Client: Which surface of the target, a Nudix hydrolase domain-containing protein, does this 80-residue minibinder cover?

Target: MSDRKIHATFECFVKKDDKYLMLHRNSDKKIMPNVWMAPGGKREQGEGLFEAAHREVMEETGLKIKNLKIRATGVGWLQDIGTEVFFHMIVADFKNGEVIDSPDGELRWLTVDEIKKLPNLLAEFSSEILDHIFGDKKNVISYKAIYDHGNHMVEFTLEKN

Starting binder: MEFPFLKEEKDPERLQRLVFRFLGVMGYLFEEYPDSAPARRAAAELRARRDGFRALLRRLPENARRTAERYLGYLERLVA

Structure prediction before any mutation:
């Protein structure tokens, strides 16, 4: 297993009042074009997870955040490109700043109900997952997701503990 | 992270990404690890290249420029 590559990635849902900041990826993106997701990216060598979240949220949105909480972790397998990801969903509070025009896509503040109705939402953001990560339960959930191509999820397992 | 690479970038979108990435890294270092060697190096570079950073920000689109200028001012106060 020493030569196996796993990309460490995350998404950070920034909360302001009753809304969360979502990103609609541009159509020219190589991976998951036109997909709605939260701001996020890769953790880099030597970075802590929250360190990376502060950096990527500032880079993509211009915002400062606080009160970061890990709400979910999982493994994703993108079969068509042979990419395995170790994934975290983070929820954070808005601290300050004004949203910039992102070069990666359109940023919009949306309520949970609006997010659930988005076309082409990242497939692992099911209503059940969103209700858990934005809800009052304290536990961190764990899942496995397999995509055969793009945003087409062919397997999803919410792991019981 | 080196200022000369930022100055040479001609693509406005890539420049914006690099500028905000740099601001984000400095902000985290100055707020969370102010006494660390990386934070001290970043602070020294910010102080030495202040005017160059301000000139660079003027190349950003207006929305991003205002946000970047306000945050740069905040960072300068943290390391003053």
């Amino acid at each position: 297993m020493s030569d196996r590559k796993i990309h460490a990635t995350f998404e950070c849902f920034v909360k302001k009042d009753d809304k969360y900041l979502m990103l609609h990826r541009n159509s020219d993106k190589k991976i998951m074009p036109n997909v709605w997701m939260a701001p996020g990216g890769k953790r880099e060598q030597g970075e802590g997870l929250f360190e990376a979240a502060h950096r990527e949220v500032m880079e993509e949105t211009g915002l400062k955040i606080k009160n970061l909480k890990i709400r979910a972790t999982g493994v994703g397998w993108l079969q068509d490109i042979g990419t395995e990801v170790f994934f975290h969903m983070i929820v954070a509070d808005f601290k300050n700043g004004e949203v910039i025009d992102s070069p990666d896509g359109e940023l919009r503040w949306l309520t949970v109900d609006e997010i659930k109705k988005l076309p082409n939402l990242l497939a692992e953001f099911s209503s059940e997952i969103l209700d858990h990560i934005f809800g009052d339960k304290k536990n961190v959930i764990s899942y496995k997701a397999i995509y055969d191509h793009g945003n087409h999820m062919v397997e999803f397992t919410l792991e019981k503990n | 992270m080196e200022f000369p690479f930022l100055k040479e970038e001609k693509d406005p979108e890539r420049l914006q990404r690099l500028v905000f990435r740099f601001l984000g890294v400095m902000g985290y270092l100055f707020e969370e690890y102010p006494d660390s060697a990386p934070a001290r190096r970043a602070a020294a570079e910010l102080r030495a290249r202040r005017d160059g950073f301000r000139a660079l920000l003027r190349r950003l689109p207006e929305n991003a420029r205002r946000t970047a200028e306000r945050y740069l001012g905040y960072l300068e106060r943290l390391v003053a």

Consultant: It covers the target helix bearing E51, H54, R55, M58 and E59, the strand residue K64, and the loop from I100 to D104, using its own helices 2 and 4. Every structure here, and every verdict on stronger, weaker or unchanged binding, is computed rather than measured.

Client: What does E31Q in helix 2 do?

Consultant: It is expected to reduce affinity sharply. Binder E31 forms a salt bridge with target K64, and with glutamine there the binder has no reliable placement. Glutamine is similar in size but neutral, so the charge probably matters.

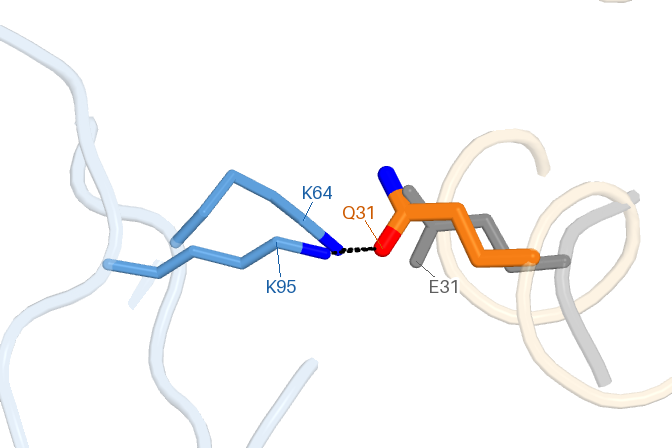
E31Q beside target K64 and K95, with the old side chain gray, the new one orange and target residues blue. Dashes in these pictures mark polar contacts in a single prediction; the description keeps to bonds found in a majority of the models.

Client: And R17Y/F20Y/Y28Q, along the same helix?

Consultant: This mutant is predicted to be strongly deleterious. Originally, binder R17 pairs with target D104, F20 nestles among target M58, E59, G62 and I100, and Y28 lies against target E51 and H54. The mutant's contacts are uncertain; the lost charge, added hydroxyl or missing ring at 28 could each contribute.

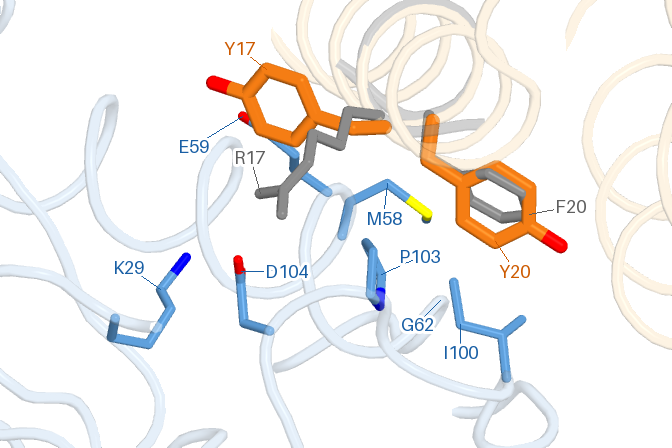
R17Y and F20Y overlaid on the earlier pose, near target M58, I100 and D104.

Client: What about Q16E/F20H/E31Y?

Consultant: Affinity is expected to fall steeply, with no dependable binding mode. Binder Q16 hydrogen-bonds to the backbone of target D101, and glutamate may be unwelcome by that acidic loop. The other replacements make position 20 more polar and remove the charge facing target K64.

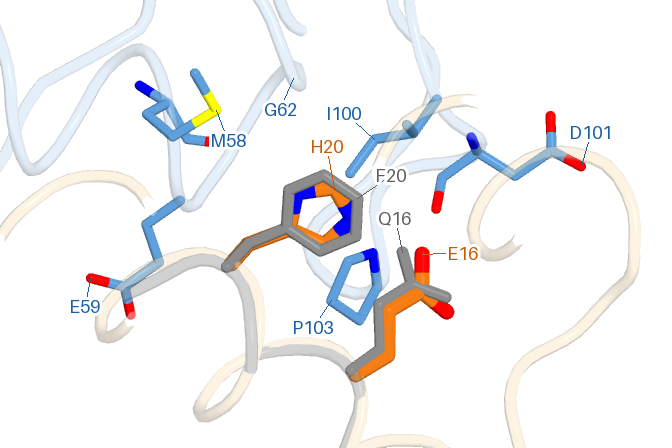
F20H and Q16E on the earlier pose, with target M58, I100 and D101.

Client: How does F20H/N63F/T67S fare?

Consultant: It is predicted to be highly deleterious. In binder helix 4, N63 and T67 rest against target I100, and N63 hydrogen-bonds to the backbone of target D101. Phenylalanine's side chain cannot make that bond, and serine lacks threonine's methyl. With F20H also present and the pose unresolved, no single cause stands out.

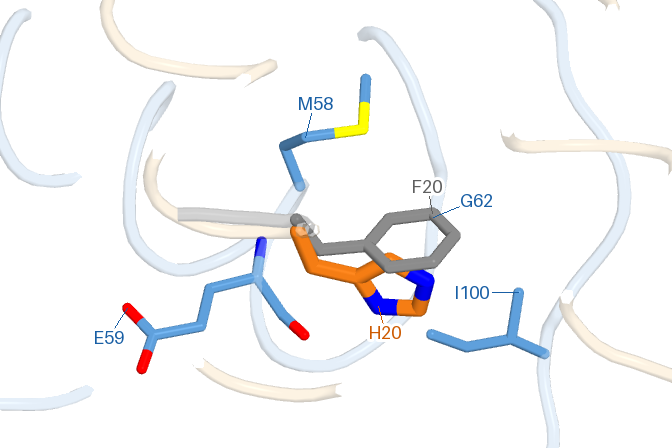
F20H superimposed on the earlier pose amid target M58, E59, G62 and I100.

Client: And L23W/Y28N/N63Y?

Consultant: These are expected to reduce affinity greatly. Binder L23 only grazes target M58, yet tryptophan may be too bulky there. The ring against target H54 and the amide bonding to target D101 also disappear, and no clear docking emerges.

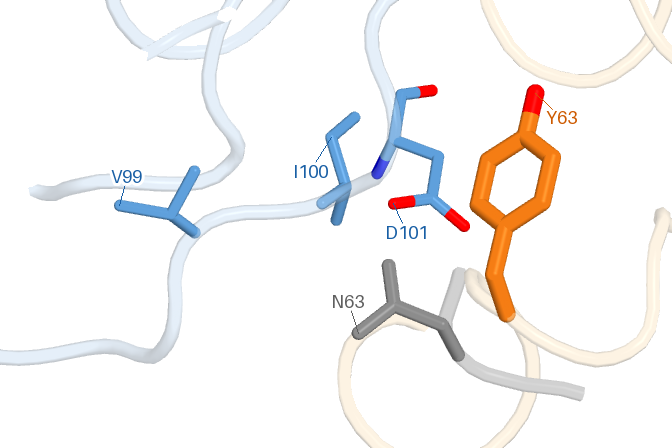
N63Y on the earlier pose, beside target V99, I100 and D101.

Client: What happens with E31D alone?

Consultant: It is predicted to be neutral. Aspartate keeps the salt bridge to target K64 and adds one to target K95, without evident gain. Set beside E31Q, this suggests charge counts more than length. The starting binder remains the best design so far.

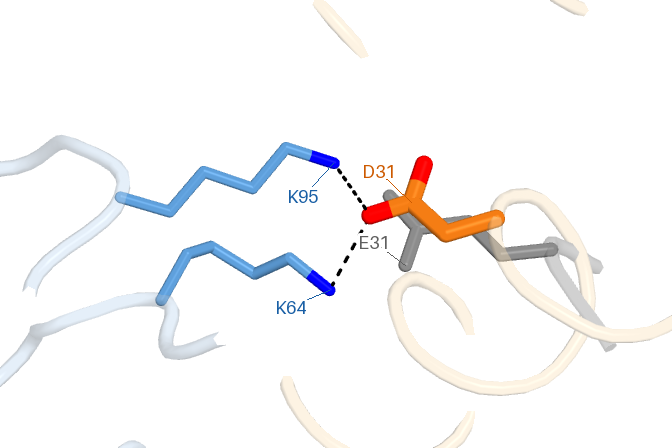
E31D with target K64 and K95.

Client: What of E13V/R21D/Y71M?

Consultant: A large loss of affinity is expected. Binder E13 leans on target P103, Y71 on target M58 and K64, and R21 bridges to target E44 while lying along target R55 and E59. Aspartate at 21 could repel those glutamates, though the mutant's position is uncertain and the replacements cannot be separated.

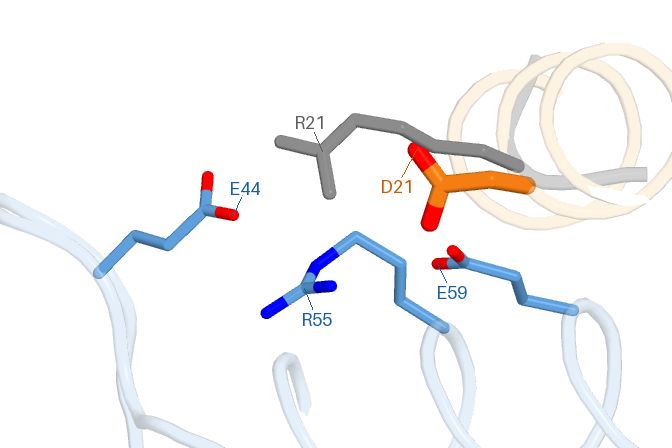
R21D overlaid on the earlier pose, facing target E44, R55 and E59.

Client: And E13L/F20W/T67H?

Consultant: The combination is predicted to be severely deleterious, leaving no trustworthy pose. Binder F20 and T67 both touch target I100, so enlarging both may overcrowd that spot. The effect of leucine near target P103 is unclear.

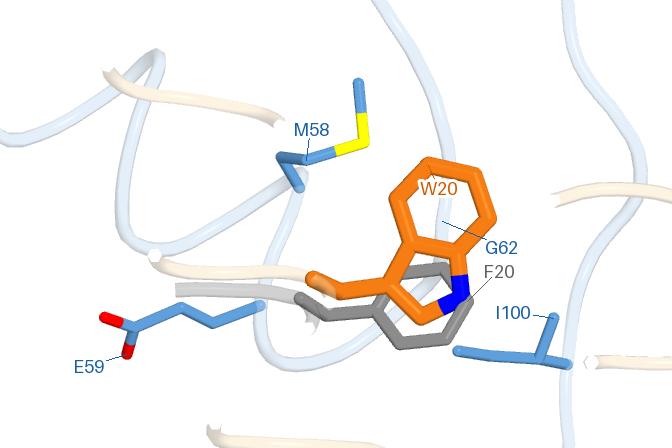
F20W among target M58, E59, G62 and I100.

Client: How about Q16L/E31P/Y71F?

Consultant: It is expected to reduce affinity substantially, and the complex is poorly defined. Leucine cannot reproduce glutamine's hydrogen bond to target D101, while proline removes the charge facing target K64 and may distort helix 2. Y71F removes only a hydroxyl, with unknown effect.

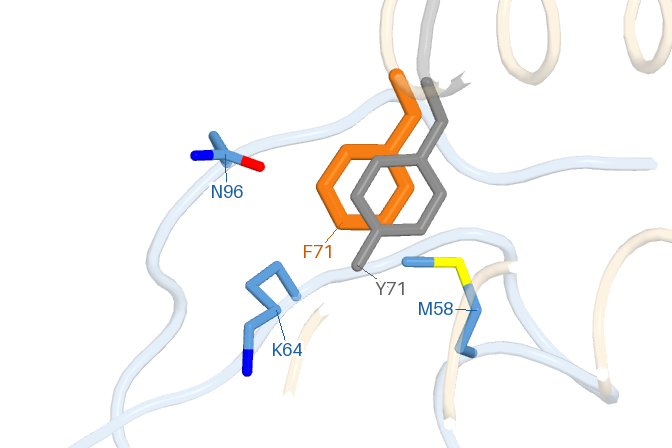
Y71F near target M58, K64 and N96.

Client: What does F20Y/E31W/Y71D give?

Consultant: Much weaker predicted binding, without a settled pose. Binder position 31 loses its acid, position 20 gains a hydroxyl, and a charge replaces the ring against target M58. Any of these might be costly.

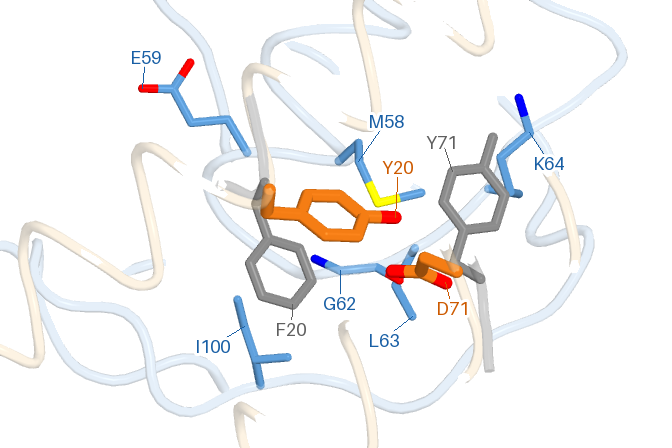
F20Y and Y71D on the earlier pose, with target M58, K64 and I100.

Client: And E13R/E31D/R70F?

Consultant: This mutant is expected to enhance affinity and becomes the best design so far. Binder R13 hydrogen-bonds to the backbone of target P103, where glutamate merely made contact, and D31 pairs with target K64 and K95. Binder R70 brushes target E98, whereas F70 has no stable partner. The unchanged binder Y71 gains hydrogen bonds to target G62 and N96. Since E31D alone is neutral, the gain probably requires at least one of the other replacements.

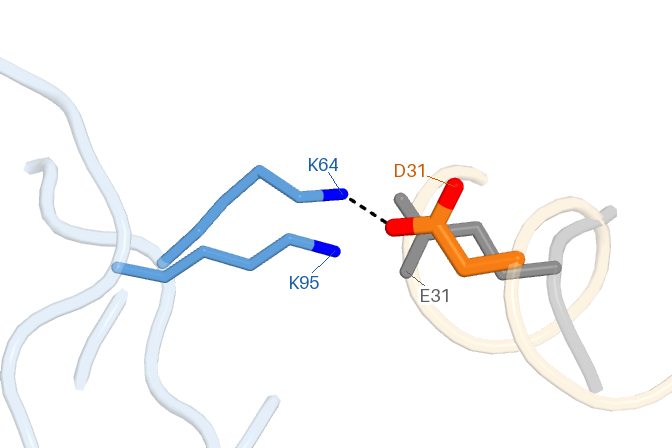
E31D facing target K64 and K95.

Client: On that background, what does R17H/Y28R/A64G do?

Consultant: It is predicted to be strongly deleterious, with no convincing placement. Histidine, shorter and mostly neutral, probably cannot sustain binder R17's salt bridge to target D104. The ring at binder position 28 also goes, and glycine may loosen helix 4 where alanine skims target I100.

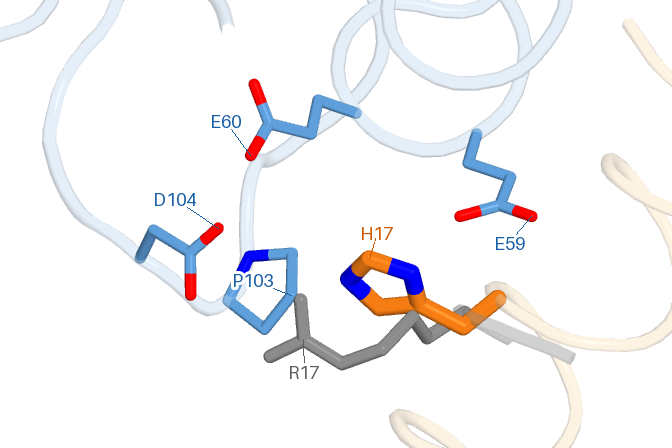
R17H near target E59, P103 and D104.

Client: What about E32Y?

Consultant: It is predicted to be beneficial and is carried forward. Binder E32, in helix 2, has no lasting target contact, but tyrosine settles against target H54. The ring plausibly extends the interface, and removing an acid may also help.

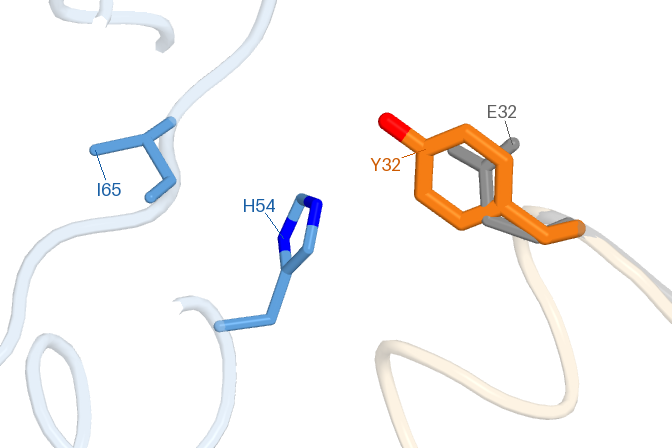
E32Y beside target H54 and I65.

Client: And F20H/R21I/A64S?

Consultant: Expected affinity drops far below that of the best design so far, and the pose becomes unreliable. Isoleucine cannot form binder R21's salt bridge with target E44, while histidine and serine bring polarity toward the hydrophobic target I100. Their individual costs are unknown.

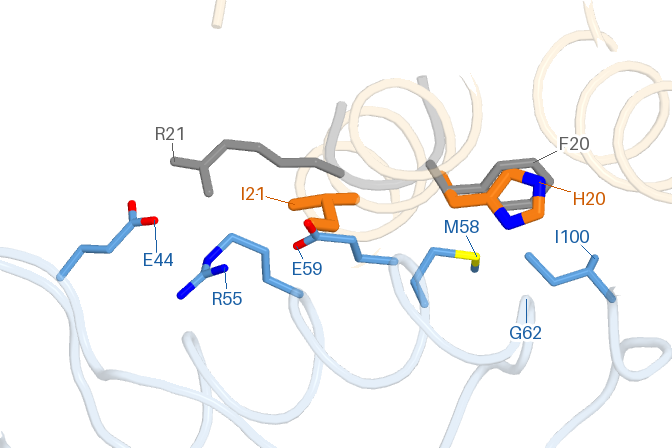
R21I and F20H on the earlier pose, with target E44, R55, M58 and I100.

Client: How does F5E/K7P/Y71M turn out?

Consultant: It is expected to enhance affinity, and all three replacements are kept. Binder M71 gives up tyrosine's hydrogen bonds but still lies against target M58 and K64. Meanwhile binder T67 reaches target G62, and F70 meets target N96 and G97, so flexible methionine may let helix 4 fit more closely. Binder positions 5 and 7, in helix 1, have no persistent target contact before or after, so contacts cannot explain any part they play.

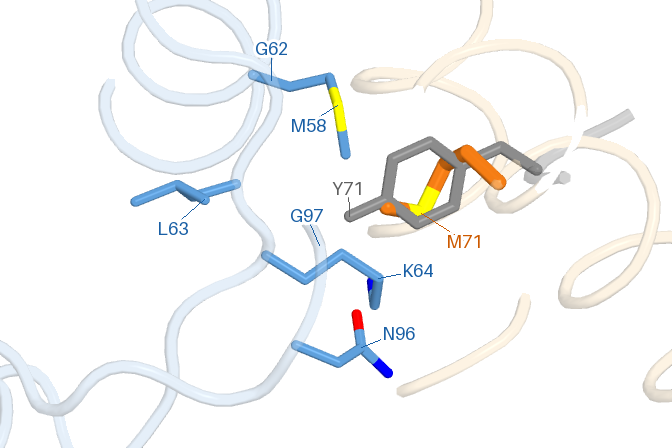
Y71M with target M58, G62, K64, N96 and G97.

Client: And R13M/R17N/Y28Q?

Consultant: This mutant is predicted to be highly deleterious. Binder M13 loses the hydrogen bond to target P103. N17 hydrogen-bonds to target E59 but forfeits arginine's salt bridges to target E59 and D104. Binder Q28 still contacts target E51 and H54, so the lost positive charges are a plausible cause, though the missing ring may matter too.

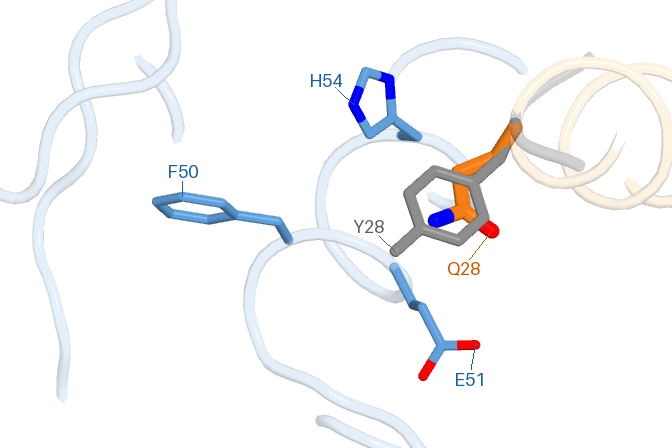
Y28Q beside target F50, E51 and H54.

Client: Which design is best overall?

Consultant: The one carrying F5E/K7P/E13R/E31D/E32Y/R70F/Y71M, which is predicted to bind far better than the start.

Its sequence: MEFPELPEEKDPRRLQRLVFRFLGVMGYLFDYYPDSAPARRAAAELRARRDGFRALLRRLPENARRTAEFMLGYLERLVA

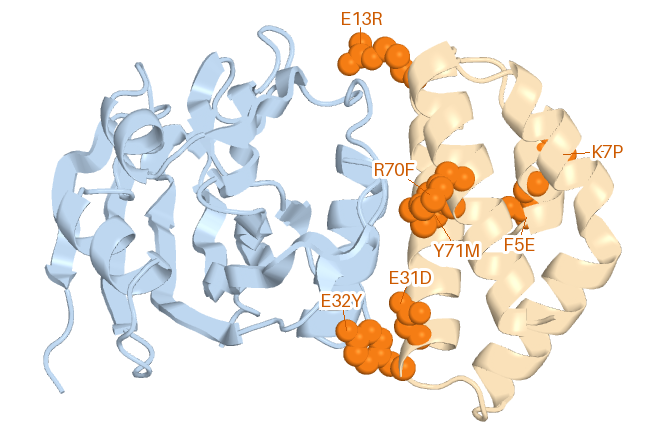
The final complex, with the target pale blue, the binder pale orange and side chains differing from the start as orange spheres.

Client: What does this target want from a binder?

Consultant: The predictions favor a hydrophobic center flanked by matched charges. On binder helix 2, that means phenylalanine at 20 against target M58 and I100, arginines at 17 and 21 for target E59, D104 and E44, and an acid at 31 for target K64. Tyrosines at 28 and 32 cover target H54, while binder R13, Q16 and N63 hydrogen-bond to the target's loop backbone. On helix 4, T67, F70 and M71 supply close packing.

The predictions argue against neutralizing binder position 31, removing those arginines, or making position 20 larger or more polar. Only positions 31 and 32 have single replacements behind them; the other preferences are inferred from combined mutants and modelled contacts.